The target is the U6 snRNA-associated Sm-like protein LSm6.

Target sequence: MPSPSPSPAPDSGAEAAPAKGSPSDFLKHVIGKRVVVRLTSGIDYKGVLTCLDGYMNIALEDCAEWVGGQRRGVYGDAFVRGNNVLYITAA

Starting minibinder: PSVKEMVVREAKEEFERLASRLSKKDQEILEDMIEYLEEMDEGEEEEPIRYYRNFLVLINVLAN

The two are predicted to dock like this:
């Protein structure tokens, strides 16, 4: 018989312990924004950021591939490995 | 200077350059990130570079 939900999280401290205890907390601020992801290969992926970690692994939705200023394809959900990412900026 | 010191300096310079384009709330978020970077253990030099790249993502998204 599985137990009830786990105990409340210990993050209810007196201070707002967001960025102090978790580097991923500041990355939450960009989730949901439309971005351009430039790969080291020169390919751009444009889409809505749904996941980003500290290694630049990225999940996008409504994703389109752009090369040389031309849209080369439209994808739904996409995952980009961080080792291929050069930078991310606002769309 | 150490890699950490270099990336901390670069992050502060970029923040100063873009601060007028940022809301007060966004400035506070980015200042917290810089503080986190300053507090990182210098024994893992690759981690400061990785966090600096994350800082660049955030400030460029927020400032534009």
């Amino acid at each position: 018989m599985p137990s009830p939900s786990p105990s409340p999280a210990p993050d209810s401290g007196a201070e707002a312990a967001p960025a102090k205890g978790s580097p991923s907390d500041f990355l939450k601020h960009v989730i949901g924004k439309r971005v351009v992801v430039r790969l080291t290969s020169g390919i751009d992926y444009k889409g809505v950021l749904t996941c980003l970690d500290g290694y630049m692994n990225i999940a996008l939705e409504d994703c389109a591939e752009w090369v040389g200023g031309q849209r080369r394809g439209v994808y739904g959900d996409a995952f980009v490995r961080g080792n291929n990412v050069l930078y991310i900026t606002a769309a | 200077p150490s890699v950490k010191e270099m990336v901390v300096r670069e992050a502060k310079e970029e923040f100063e350059r873009l601060a007028s384009r940022l809301s007060k709330k966004d400035q506070e978020i980015l200042e917290d990130m810089i503080e986190y970077l300053e507090e990182m253990d210098e024994g893992e030099e690759e981690e400061p570079i990785r966090y600096y790249r994350n800082f660049l993502v955030l400030i460029n998204v927020l400032a534009n």

Every structure and every verdict on binding here is a computed prediction, not a measurement.

Q: True or false: Y51→F, in the binder's third helix, strengthens predicted binding.

A: True, predicted binding improves greatly, and this variant becomes the working design. The starting binder has no reliable placement on the target, whereas this one settles with F51 against target P23 and F26. Phenylalanine is tyrosine without its hydroxyl, so this nonpolar patch probably prefers a ring with no polar group to bury.

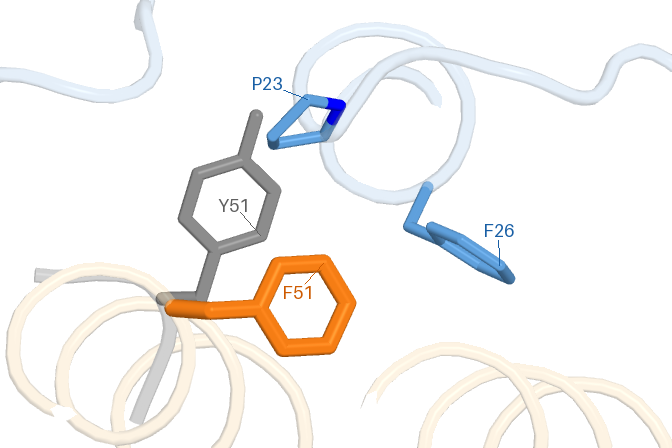
Y51→F beside target P23 and F26, with the old side chain in gray, the new one in orange and target residues in blue. Only one of the repeated predictions is pictured each time, with dashes for its possible hydrogen bonds; the text follows the consensus of the predictions, so the two can differ.

Q: Is the V57→F variant, also in helix 3, expected to be a stronger binder?

A: No, it is predicted to be far weaker. Binder V57 fits against target M56 and I88, and with phenylalanine the binder no longer docks convincingly. The site seems to lack room for a ring, and valine stays.

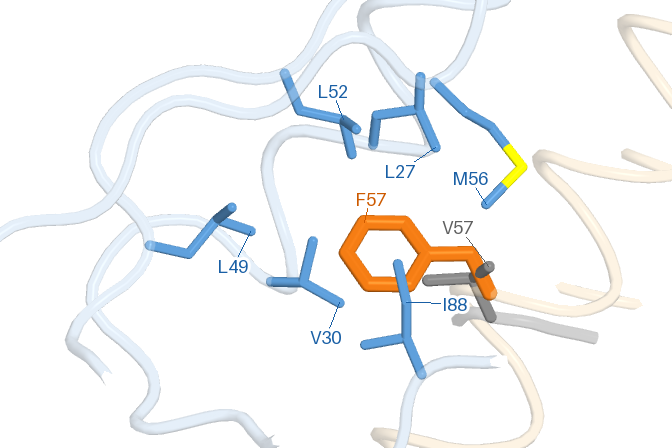
V57→F among target L27, V30, L49, L52, M56 and I88.

Q: Could I29→T, in helix 2, cost the binder some of its modelled grip?

A: Yes, the modelled grip loosens sharply, and the change is dropped. Binder I29 lies against target H29, while the threonine variant has no dependable position on the target. A shorter, more polar side chain probably covers the histidine ring less well.

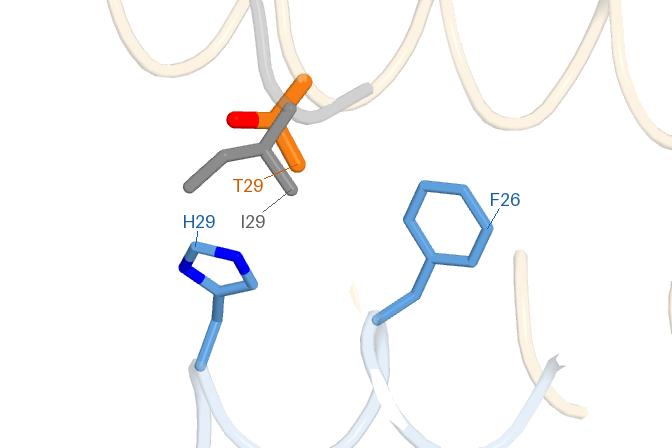
I29→T near target F26 and H29.

Q: Would L62→M, at the end of helix 3, hurt how this binder is predicted to stick?

A: No, the prediction shows no real effect. Binder L62 rests on target V30, whereas M62 only grazes target H29. Meanwhile, binder L58 gains a contact with target L27, which may offset the loss. The working design keeps leucine.

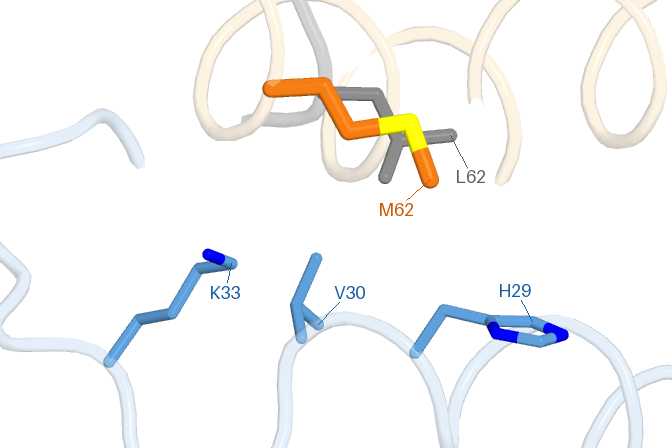
L62→M beside target H29, V30 and K33.

Q: True or false: R50→V, in helix 3, strengthens computed binding.

A: False; computed binding gets much weaker, so arginine stays. Binder R50 lies along target G54 and Y55, in a loop, while valine just brushes G54. Arginine offers a long packing surface as well as a charge, and valine is probably too short to replace it.

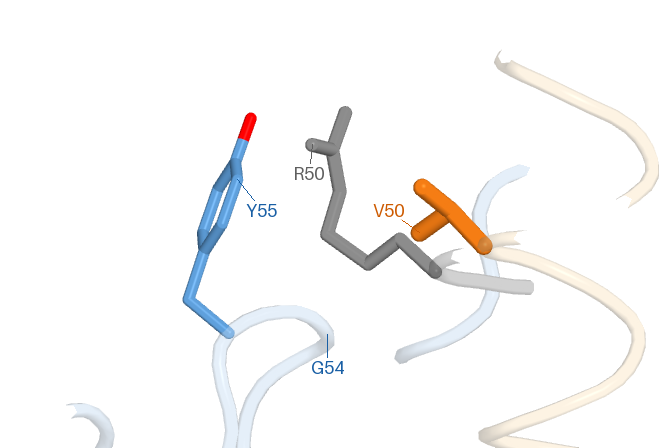
R50→V next to target G54 and Y55.

Q: Is the variant with Q27→R in helix 2 and N54→M in helix 3 expected to be a stronger binder?

A: Yes, it is predicted to be stronger, and both changes are carried forward. Binder position 27 makes no lasting target contact before or after. Binder N54 touches target L27 and G54 and hydrogen-bonds to the G54 backbone. Methionine gives up that bond but keeps both neighbours and adds target P23. Binder Y36 also gains target P23, and binder L58 gains target L27. Broader nonpolar packing may outweigh the lost bond, though this round cannot separate the two changes.

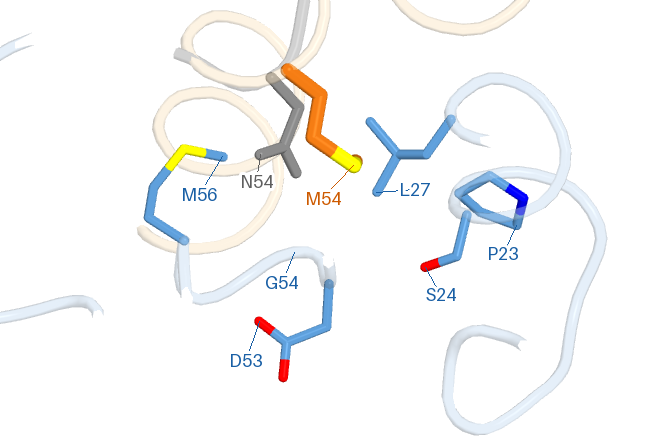
N54→M among target P23, S24, L27, D53, G54 and M56.

Q: Could P48→L, early in helix 3, cost the binder some of its predicted grip?

A: No, the predicted grip tightens, and L48 joins the working design. Neither residue touches the target consistently, so contacts do not explain the gain. Proline lacks the backbone NH used in helical hydrogen bonds, and leucine may help the helix hold its shape.

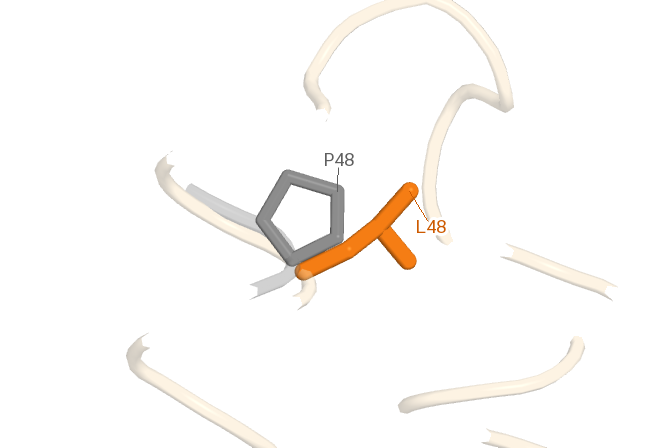
P48→L, with no target residue close enough to be drawn.

Q: Would M54→I hurt how this binder sticks in the model?

A: Yes, it is predicted to hurt, and methionine remains. Isoleucine at this helix 3 position keeps target L27 and G54 but loses P23. Methionine's longer, unbranched chain seems better able to span all three.

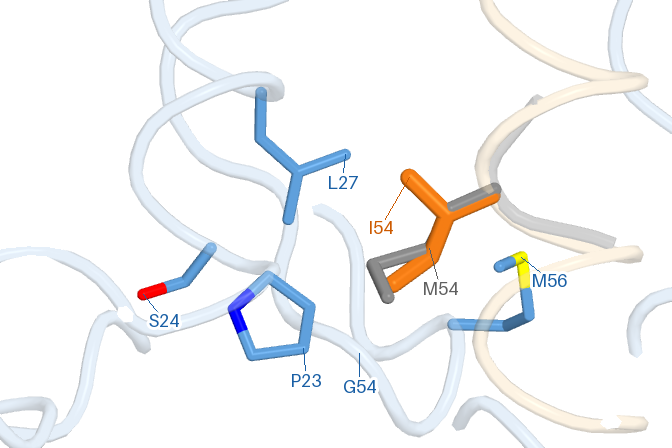
M54→I among target P23, S24, L27, G54 and M56.

Q: True or false: M33→F in helix 2, together with F51→M in helix 3, strengthens predicted binding.

A: False; predicted binding gets far weaker, and neither change is kept. Binder position 33 meets target F26 either way, but M51 loses F26 and holds only P23. Binder M54 trades target P23 for M56, and binder L58 loses target L27 and V30. Removing the ring at 51 may unsettle helix 3, although the added bulk at 33 could also be responsible.

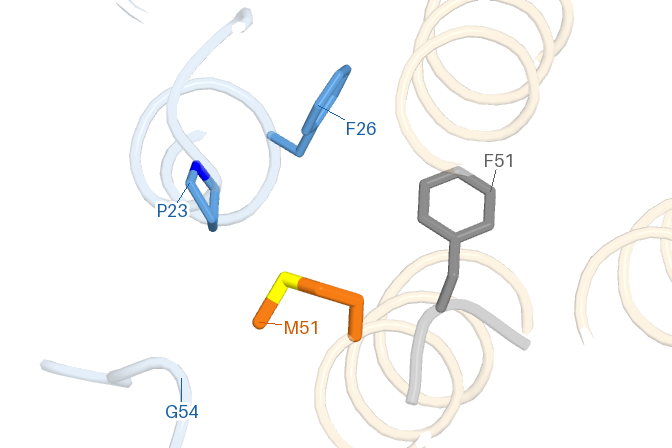
F51→M near target P23, F26 and G54.

Q: Is the L62→W variant modelled as a stronger binder?

A: No, it is modelled as a much weaker one and is set aside. Tryptophan lies against target H29 instead of V30, while target F26 gains binder I29 and loses binder Y36. Methionine also left V30, at no evident cost, so the likelier problem is that the bulky ring shifts how the helices sit.

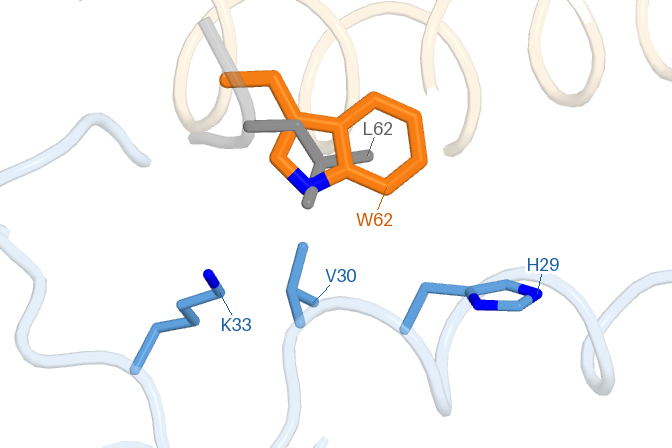
L62→W beside target H29, V30 and K33.

Q: Could I29→T in helix 2, combined with R53→I in helix 3, cost the binder some of its computed grip?

A: Yes, the computed grip loosens drastically, and both are discarded. In the working design, I29 meets target H29, while R53 lies on target M56 and hydrogen-bonds to the backbone of target V85 and L86. The variant finds no trustworthy placement. I29→T was already damaging alone, so this round cannot say what R53→I contributes.

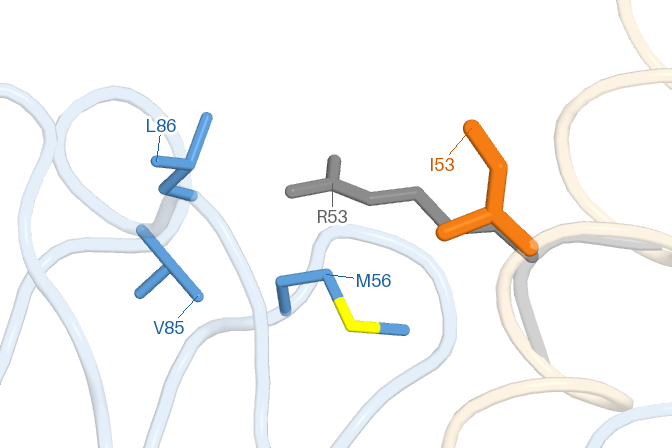
R53→I laid onto the earlier design's pose, beside target M56, V85 and L86.

Q: Would L58→F, in helix 3, hurt how this binder is expected to stick?

A: Yes, it is predicted to hurt badly, so leucine stays. Binder L58 nestles among target F26, L27 and V30. Phenylalanine keeps these and adds target L52, and binder L62 gains target K33, but binder R53 loses its hydrogen bond to target V85. The larger ring may wedge the helix out of position: touching more residues need not mean fitting better.

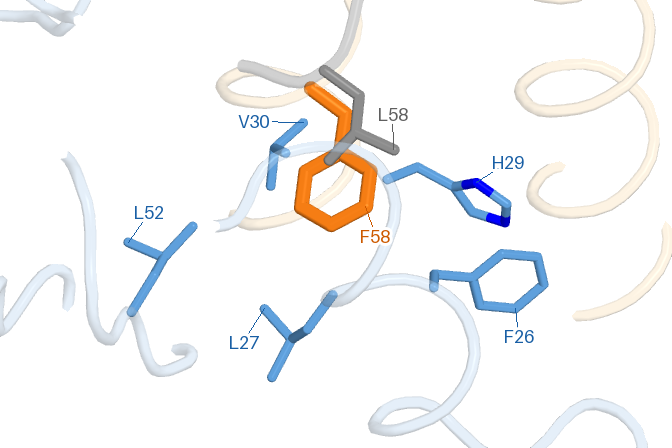
L58→F among target F26, L27, H29, V30 and L52.

Q: True or false: L37→F, in helix 2, strengthens modelled binding.

A: False; modelled binding gets weaker, and the change is not kept. Neither side chain has a persistent contact with the target, so the interface offers no explanation. Phenylalanine may disturb the binder's own packing.

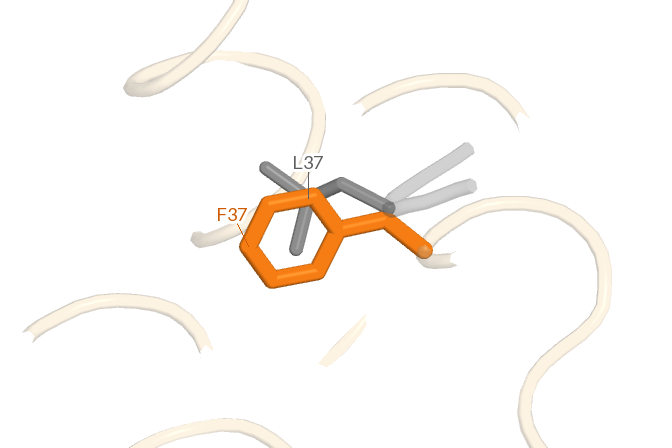
L37→F, with no target residue near enough to appear.

Q: Is the variant with Y36→I in helix 2 and L62→V in helix 3 predicted to be a stronger binder?

A: No, its predicted binding is far weaker, and the working design stands. Binder Y36 covers target P23 and F26, while isoleucine reaches only F26. Valine at 62 leaves target V30 and merely skims K33. Binder I29 gains target F26, but binder D32 loses it, and binder L58 loses target L27 and V30. Two smaller side chains seem to leave the helices poorly supported, though their shares of the damage are unknown.

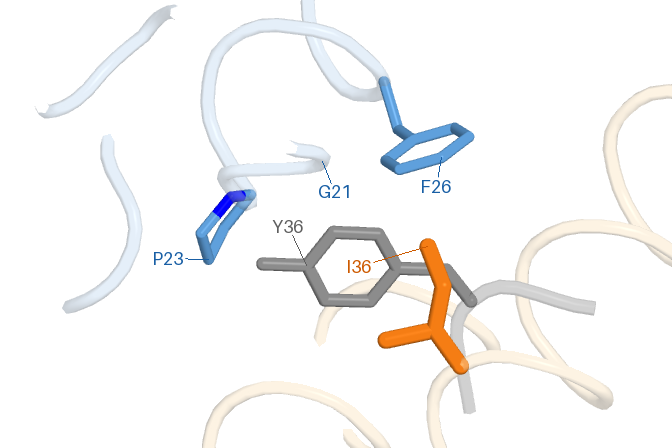
Y36→I near target G21, P23 and F26.

Q: Could D32→N in helix 2, along with F51→D in helix 3, cost the binder some of its modelled grip?

A: Yes, much of the modelled grip is lost, and both changes are dropped. Binder position 32 stays against target F26, but D51 loses F26 and retains only P23. Binder Y36 loses target P23, binder L58 loses target L27 and V30, and binder M54 picks up target M56. A charge on this nonpolar patch is a plausible cause, although the change at 32 cannot be ruled out.

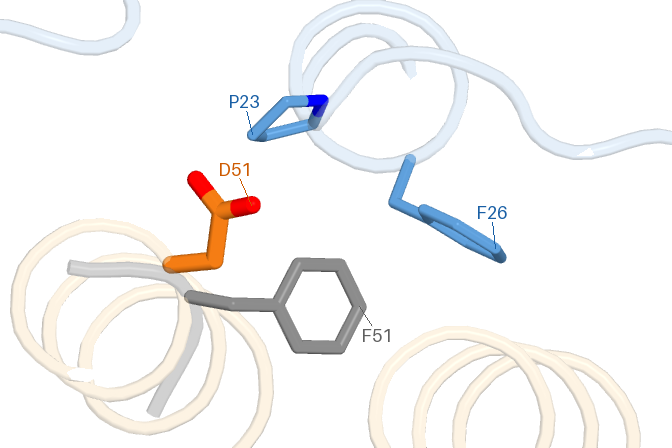
F51→D beside target P23 and F26.

Q: Would R53→V, on its own, hurt how this binder is predicted to stick?

A: Yes, the predicted harm is severe, and arginine remains. With valine, the binder has no well-defined place on the target. Valine's side chain cannot donate the hydrogen bonds that R53 makes to the backbone of target V85 and L86, and it has less reach toward target M56. This suggests that R53 anchors helix 3.

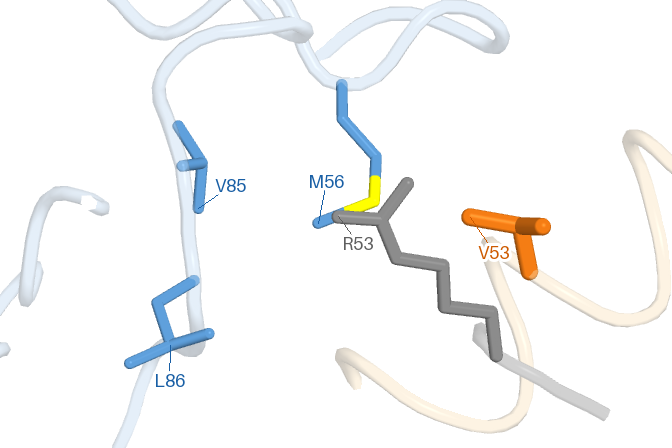
R53→V near target M56, V85 and L86.

Q: True or false: L58→A strengthens computed binding.

A: False; computed binding falls steeply, so leucine is retained. Where binder L58 meets target F26, L27 and V30, alanine scarcely reaches V30. Its lone methyl group probably leaves a gap against the target's helix.

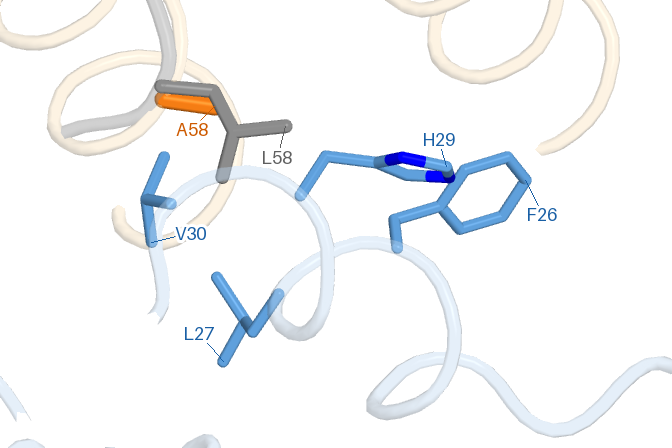
L58→A among target F26, L27, H29 and V30.

Q: Is the R50→Y variant expected to be a stronger binder?

A: No, it is expected to be much weaker and is not adopted. Tyrosine makes only glancing contact with target G54 and Y55, where arginine sits snugly, and binder V61 loses target V35. Since both valine and tyrosine fare poorly, this loop may favor arginine's flexible reach, its charge, or both.

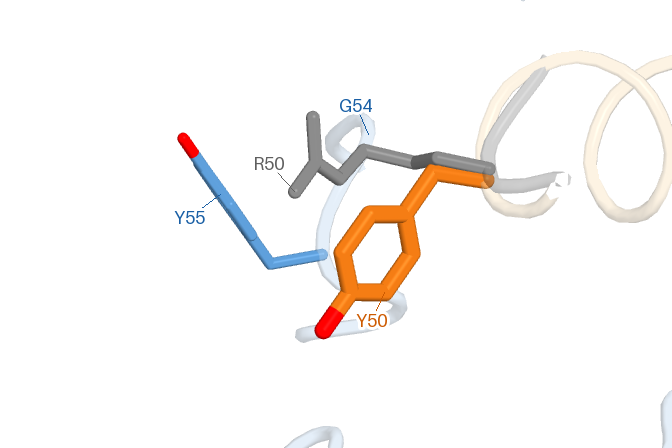
R50→Y next to target G54 and Y55.

Q: Could L58→R cost the binder some of its predicted grip?

A: Yes, the predicted grip loosens greatly, and leucine stays. The variant has no convincing docked arrangement. Arginine would bring a long, charged side chain among target F26, L27 and V30, which probably cannot compensate for stripping away its water.

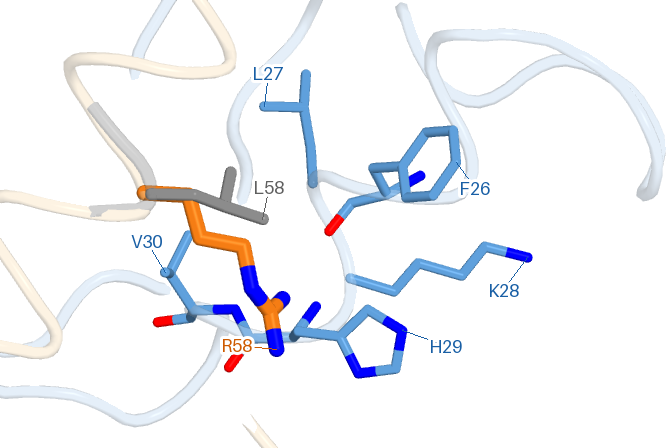
L58→R laid onto the earlier design's pose, among target F26, L27, K28, H29 and V30.

The best design overall carries Q27→R, P48→L, Y51→F and N54→M. It is predicted to bind far better than the start, with a confidently modelled interface.

Final sequence: PSVKEMVVREAKEEFERLASRLSKKDREILEDMIEYLEEMDEGEEEELIRFYRMFLVLINVLAN

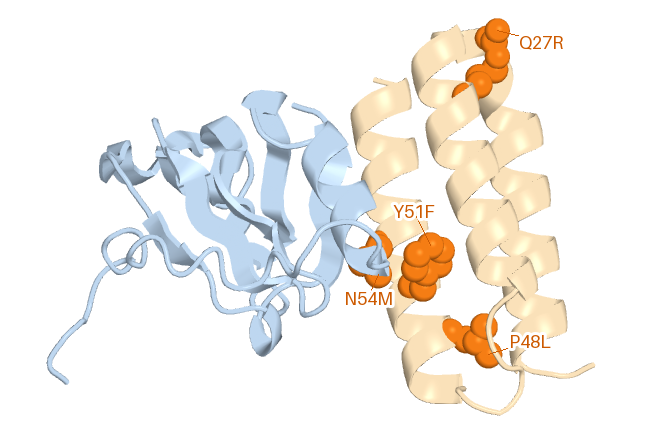
The final complex, with the target in pale blue, the binder in pale orange and the side chains that differ from the start as orange spheres.

The predictions favor a closely fitted, mostly nonpolar face against target P23, F26, L27 and V30. On binder helix 3, that means phenylalanine rather than tyrosine at 51, a long, flexible methionine at 54, and leucine at 58, where smaller, larger and charged replacements all fare much worse. A compact valine at 57 suits target M56 and I88. Binder V61 meets target V30, K33, V35 and T89 but is never varied, and binder position 62 accepts leucine or methionine.

They also favor two arginines on that helix: R50 along target G54 and Y55, and R53 reaching the backbone of target V85 and L86. From helix 2, a nonpolar I29 covers target H29, while binder D32, M33 and Y36 gather around target F26, though those three are only varied alongside other changes. Away from the interface, leucine is preferred to proline at 48 and to phenylalanine at 37.

The predictions argue against aromatic bulk at binder positions 57, 58 and 62, against added polarity at 29, 58 and probably 51, and against shortening the side chains at 50, 53, 54 and 58.